Nanobody design against a bacterial DUF5615 domain-containing protein

This site on the bacterial DUF5615 domain-containing protein asks a binder to satisfy an exposed strand edge while covering hydrophobic side chains interspersed with charged, mostly acidic ones. All structures and binding changes described here come from computation, not experiment.

Target sequence: MKLLFDQNLSFRLVKALQVEYPDSQHVRDVGLGEASDEAVWRYAAEHGYTVVTKDADFHQRSFLFGAPPKVVWLRCGNASTQVIETLLHRHYKDLLQFSANEEGSFLVIE

Starting nanobody: QVQLVESGGGLVQAGGSLRLSCAASGFTYSVWRMEWYRQAPGKEREGLASIDADGHGTRYADSVKGRFTISRDNAKNTVYLQMNSLKPEDTAVYYCNVLLKLSEYAKLMYWGQGTQVTVSA

In silico complex, binder last:
């Protein structure tokens, strides 16, 4: 399972999570740091990423268009990058289960 | 497979009332929460109301508080939205969703296809 972290998340998460989430990227590192949500959405769908975001902006697109891409919404407020890293480590099994779920397109973690 | 079916939409005059229904089926996970949203053309989707699985925790957006009431029938996994004192500004496609408990901290979210509500002046 490879993750695409949106602009509101730290690019440092890529390296911090590389053991459990190999081949993950940040939108900055794929040339999408200033791209629209639509462009990020299309890129994730085309390249097999699960989008990870802190806000509800992808909620609407996931609702209208479904997977791909799958979306993970972190309802963690203004949590630090370290807290977000811990959250993604802790919920690794939940994300694996979500990745294997053929009908699920949107996961909420809090 | 999870299905949500909204019904009860239609055309109504300002000041009127409608009752929306949403029936959820096709899942093995327990329901954590059901919610109503709406989306007007060219606008972002707006959360309107939510109800917890036990029926005690209801929440409302300020734009609809006092006019809209969420309720549910636990036996049928059906949620309702009673909409009173409707305004032209309430014109939108209304969507329900369900959050299914994957674990203590992770929920799967599924949406219905929506039902149109049009409020004429």
């Amino acid at each position: 399972m490879k993750l695409l972290f949106d602009q509101n998340l730290s690019f440092r998460l890529v390296k911090a999570l590389q053991v459990e989430y190999p081949d993950s990227q940040h939108v900055r590192d794929v040339g999408l740091g200033e791209a629209s949500d639509e462009a990020v959405w299309r890129y994730a769908a085309e390249h097999g990423y699960t989008v990870v975001t802190k806000d509800a902006d992808f909620h609407q697109r996931s609702f209208l268009f479904g997977a791909p891409p799958k979306v993970v919404w972190l309802r963690c407020g203004n949590a630090s990058t370290q807290v977000i890293e811990t959250l993604l480590h802790r919920h690794y099994k939940d994300l694996l289960q979500f990745s294997a779920n053929e009908e699920g397109s949107f996961l909420v973690i809090e | 497979q999870v299905q949500l079916v909204e019904s009860g939409g239609g055309l109504v005059q300002a000041g009127g009332s409608l009752r929306l229904s949403c029936a959820a089926s096709g899942f093995t996970y327990s329901v954590w929460r059901m919610e109503w949203y709406r989306q007007a053309p060219g606008k972002e989707r707006e959360g309107l109301a939510s109800i917890d699985a036990d029926g005690h925790g209801t929440r409302y957006a300020d734009s609809v508080k006092g006019r809209f009431t969420i309720s549910r029938d636990n036996a049928k996994n059906t949620v309702y939205l009673q909409m009173n004192s409707l305004k032209p500004e309430d014109t939108a496609v209304y969507y329900c969703n369900v959050l299914l408990k994957l674990s203590e901290y992770a929920k799967l979210m599924y949406w219905g296809q929506g039902t149109q509500v049009t409020v004429s002046a």

Numbering is sequential along each chain rather than by an antibody scheme, and residues belong to the nanobody unless marked as the target's. Initially, CDR3 residues Y105, K107 and M109 form backbone hydrogen bonds with target E110, V108 and F106, respectively, while framework side chains cover target H59 and F63. Each mutant is built on and compared with the baseline, the best design so far.

Mutant 1. L102F and L108T change two CDR3 leucines, the first resting on target D94 and Q97, the second on target F98 and L107. Predicted affinity is lower. No reliable binding mode emerges, but the small, polar threonine may cover the hydrophobic patch poorly.

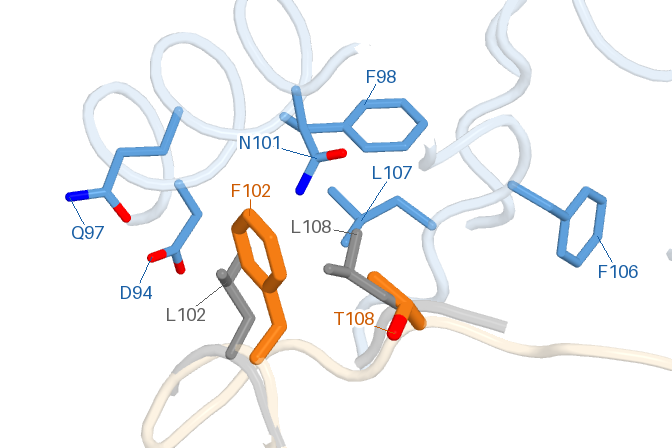
L102F and L108T near target D94, Q97, F98 and L107, with old side chains gray, new ones orange and target residues blue. Here and below, any dashes link polar atoms that lie close in one sampled model; some don't hold up in repeat predictions, and the text doesn't count them.

Mutant 2. Y105A, L108Y and Y110K replace CDR3 side chains that touch target H91 and E110, F98 and L107, and E103 and G104, respectively. The combination is computed to be unfavorable. The model cannot place it confidently, and disturbing three packing sites together obscures the cause.

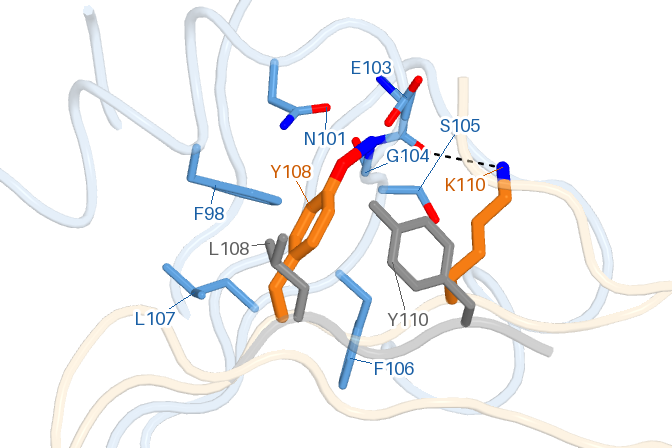
L108Y and Y110K beside target F98, E103, G104 and L107.

Mutant 3. K107G removes a salt bridge to target E110, and M109L replaces a methionine lying against target H59 and F106. The result is a large predicted gain, and this becomes the baseline. Both positions keep their backbone hydrogen bonds. L109 packs against target F106 and V108, and CDR1's R33 takes over the salt bridge, although Y37 and Y105 lose packing contacts. Leucine may fit the strand's hydrophobic face better, or glycine may relieve crowding; the pair cannot be separated.

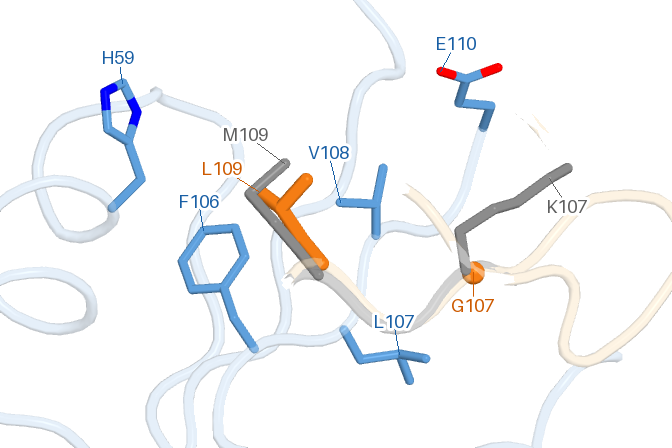
M109L and K107G with target H59, F106, V108 and E110.

Mutant 4. Y105F, G107K and L109I alter the three residues paired with target E110, V108 and F106. Predicted affinity is much lower, with no dependable pose. Restoring lysine may undo part of the earlier benefit, and isoleucine's branch near the backbone may fit differently from leucine's.

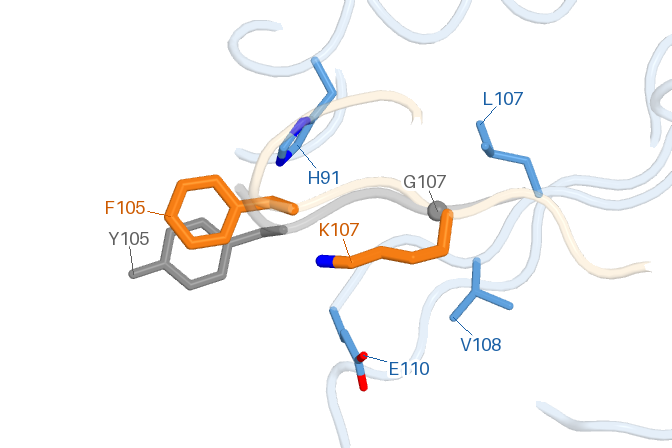
Y105F and G107K near target H91, V108 and E110.

Mutant 5. G26K changes a CDR1 glycine that grazes target E103, while L109Y replaces the leucine on target F106 and V108. Together they are predicted to be severely damaging. The complex is too uncertain to read, though tyrosine's hydroxyl could be costly to bury here.

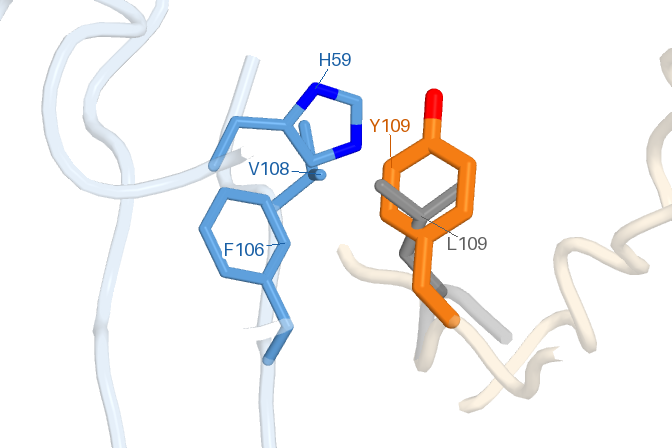
L109Y beside target H59, F106 and V108.

Mutant 6. L102G strips the side chain touching target D94 and Q97, and L109W enlarges the one on target F106 and V108. A large predicted loss follows, without a trustworthy pose. Lost packing at one site and excess bulk at the other are both plausible causes.

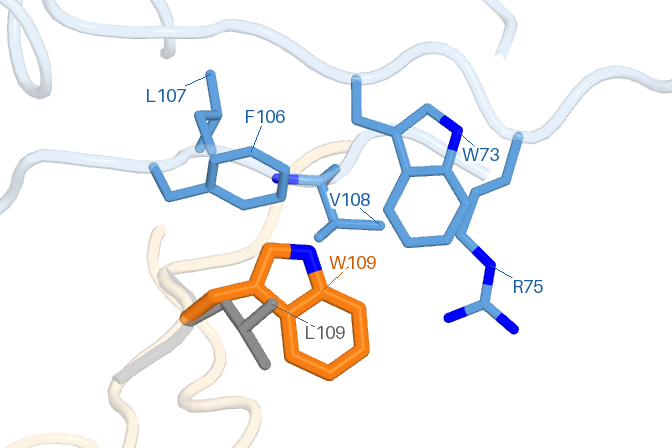
L109W laid onto the earlier design's pose, near target W73, R75, F106 and V108.

Mutant 7. G26V and L109F revisit the glycine skimming target E103 and the leucine against target F106 and V108. They are expected to reduce affinity. F109 keeps the leucine's contacts and adds target H59, which Y37 also regains. However, V26 makes no lasting contact, and V2 loses its backbone hydrogen bond to target E103. The ring can evidently fit, so the cost may lie partly near the nanobody's N-terminus.

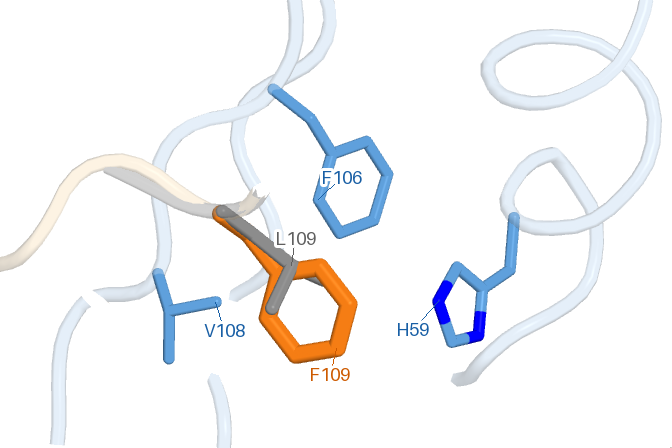
L109F with target H59, F106 and V108.

Mutant 8. A106F enlarges an alanine touching target D94, while L109F again replaces the leucine on the target strand. This is computed to be strongly unfavorable, and no convincing complex forms. Since F109 held a pose in mutant 7, crowding at nanobody position 106 is the likelier problem.

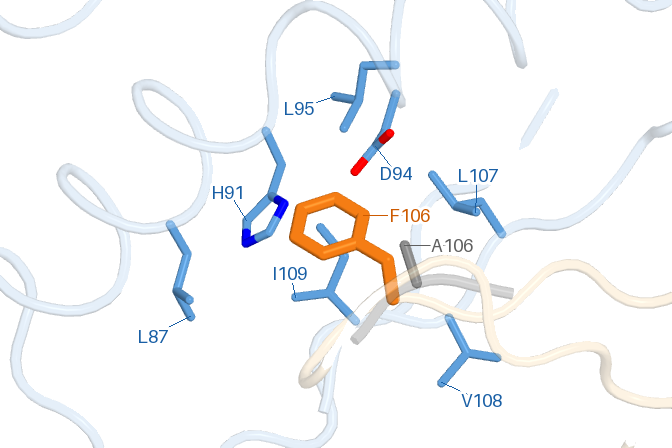
A106F among target H91, D94, L95 and I109.

Mutant 9. S103D replaces a serine hydrogen-bonded to target D94; Y105S and L109F change residues paired with target E110 and F106. The outcome is a predicted loss. D103 and S105 both hydrogen-bond to target H91, and strand pairing survives, but D103 sits near the like-charged target D94. Repulsion may explain why A106 leaves that aspartate and L102 leaves target Q97. V2 again loses its hydrogen bond, so that effect does not require G26V.

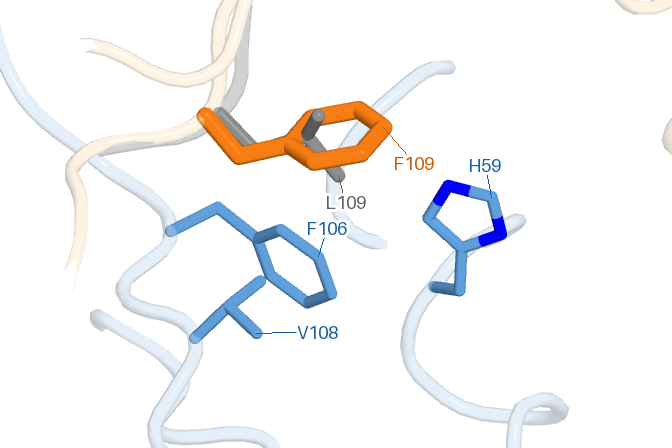
L109F next to target H59, F106 and V108.

Mutant 10. K101E reverses a CDR3 charge with no stable target contact, and Y105G trims a residue holding target E110 only through its backbone. The pair is predicted to be advantageous and is carried forward. G105 keeps that bond, E101 finds no partner, and A106 gains target H91 while L102 loses target Q97. Glycine may let the loop settle against the helix, though the charge reversal could also contribute.

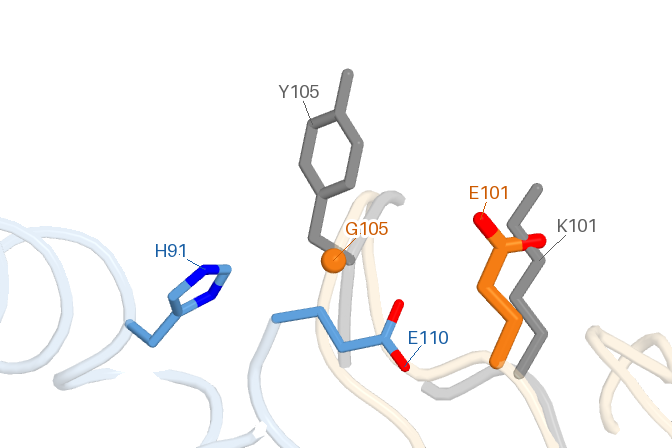
Y105G and K101E, with target H91 and E110.

Mutant 11. G105H, L109H and Y110A affect the backbone partner of target E110, the leucine on target F106 and V108, and the tyrosine over target G104. Predicted affinity falls sharply. The pose is unresolved, but polar histidine is probably a poor substitute for leucine on a hydrophobic surface.

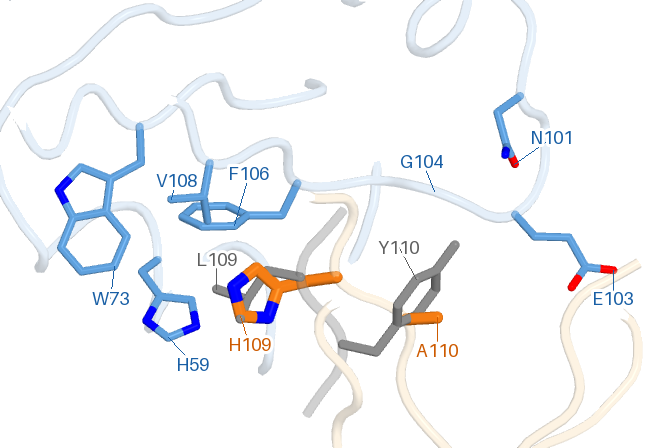
L109H and Y110A near target G104, F106 and V108.

Mutant 12. S103Y replaces the hydrogen-bond partner of target D94, and L109R puts a charge where leucine meets target F106 and V108. These swaps are expected to reduce affinity greatly. With no credible pose, burial of the arginine and crowding by the tyrosine remain conjectures.

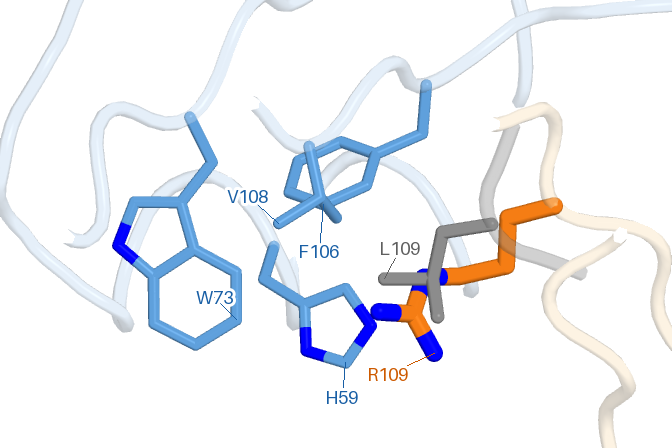
L109R beside target H59, W73, F106 and V108.

Mutant 13. L99F changes a CDR3 leucine on target V108, S103G removes the hydroxyl bonded to target D94, and G107R replaces the backbone partner of target V108. The set is computed to be highly unfavorable. F99 keeps its contact, G103 only brushes target D94, and R107 forms a salt bridge with target E110. Despite extra packing by L102 and L109, CDR1 suffers: W32 and R33 lose target E110, and E35 loses its salt bridge to target R75. The new arginine may displace more than it supplies.

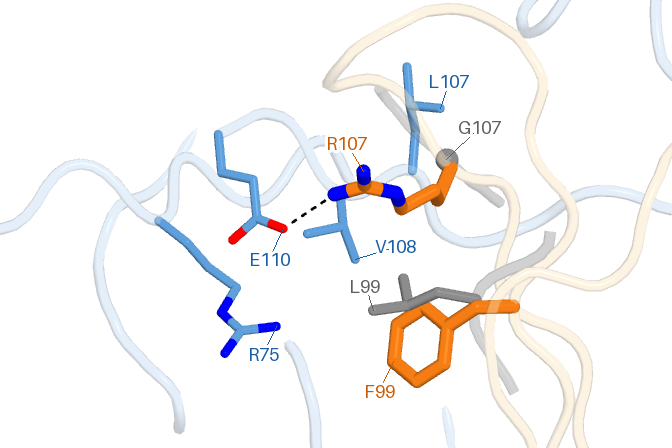
G107R and L99F with target R75, V108 and E110.

Mutant 14. Y29R replaces a CDR1 tyrosine hydrogen-bonded to target Q97, while D52Y in CDR2 and E101R change residues without persistent contacts. Predicted affinity is essentially unchanged, so the baseline stays. None of the new side chains engages the target steadily, and A106 loses target H91 and D94, apparently at little net cost.

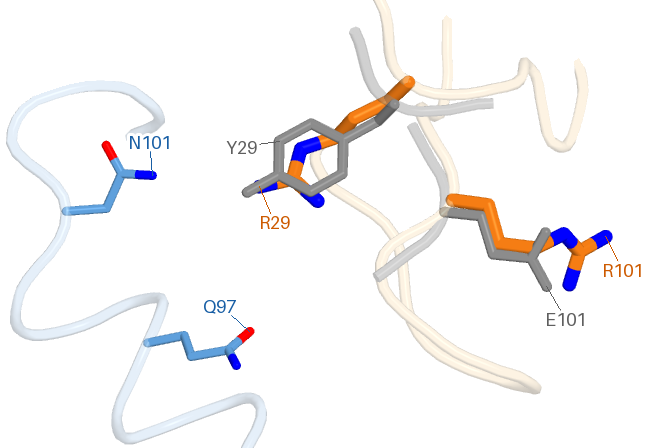
Y29R and E101R, with target Q97 and N101.

Mutant 15. Y29R again replaces the partner of target Q97, now with framework L48V and CDR2's D52S, both at positions lacking steady contacts. This mutant is expected to enhance affinity and becomes the baseline. R29 forms a salt bridge with target E103, W32 adds target V108, and Y37 packs against target W73 and hydrogen-bonds to target R75. R33 gives up target E110, and Y95 leaves target F63. V48 and S52 make no stable contact, yet R29 found no partner in mutant 14, so the accompanying swaps probably matter indirectly.

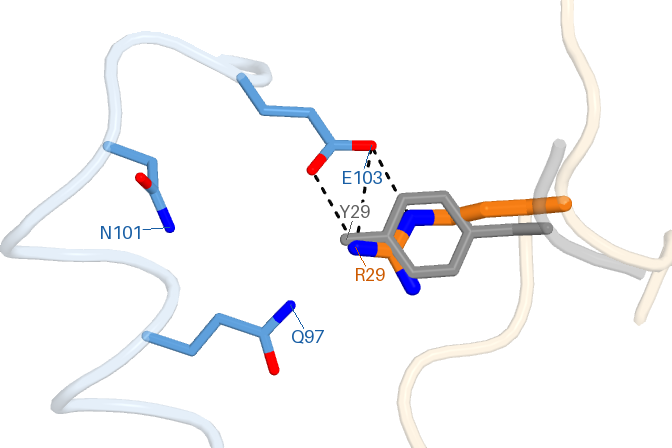
Y29R near target Q97, N101 and E103.

Mutant 16. L99Y, L102Y and G107F put rings at positions contacting target V108, D94 and the V108 backbone, respectively. Predicted affinity is lower. Y99 hydrogen-bonds to target R75, Y102 reaches target Q97, F98 and L107, and F107 packs against target V108. Meanwhile, W32 loses target V108 and Y37 loses target W73 and R75, suggesting that the rings compete with existing contacts.

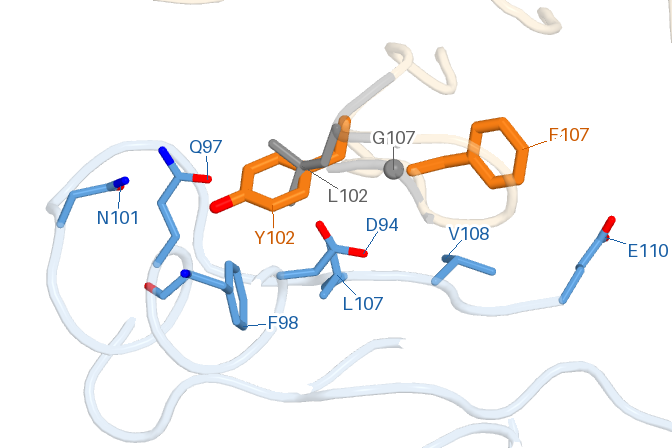
L102Y and G107F among target D94, Q97, F98, L107 and V108.

Mutant 17. R29L removes the salt bridge to target E103, and G107R replaces the glycine paired with target V108. The swaps are predicted to be very damaging. The pose shifts, L29 has no steady partner, and R107 keeps only the backbone bond. As in mutant 13, W32 loses target E110 and E35 loses target R75, which suggests that arginine at 107 disrupts CDR1 contacts.

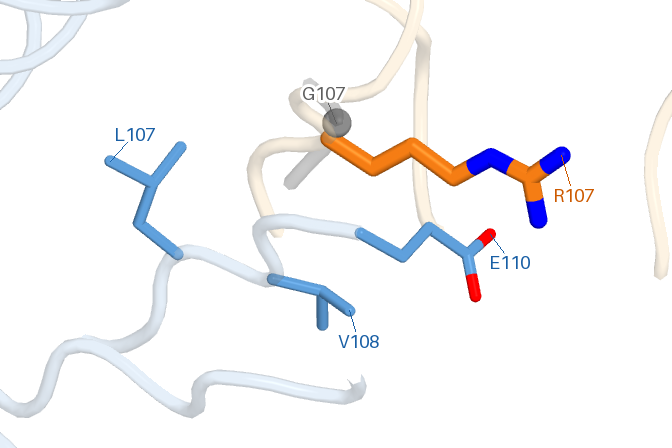
G107R beside target L107, V108 and E110.

The best design overall is mutant 15, carrying Y29R, L48V, D52S, K101E, Y105G, K107G and M109L. Its modelled interface is confident, and its predicted affinity is far higher than the starting nanobody's.

Final nanobody: QVQLVESGGGLVQAGGSLRLSCAASGFTRSVWRMEWYRQAPGKEREGVASISADGHGTRYADSVKGRFTISRDNAKNTVYLQMNSLKPEDTAVYYCNVLLELSEGAGLLYWGQGTQVTVSA

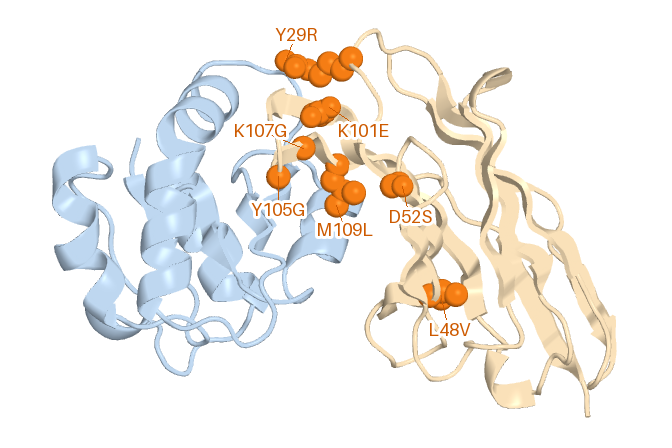
The final complex, with the target pale blue, the nanobody pale orange and side chains differing from the start as orange spheres.

The predictions favor a CDR3 that pairs its backbone with target E110, V108 and F106, using glycine at 105 and 107 and leucine at 109. Small residues at 103 and 106 suit target D94, while L108 covers target F98 and W111 covers target H59 and F63. Around this core, R29, E35 and R59 complement target E103, R75 and E110, supported by W32 and Y37. Because every mutant combines swaps, individual preferences remain inferences. The computed results argue against bulk at 106 or 107, polar or oversized side chains at 109, an acid at 103, and new contacts that displace existing ones.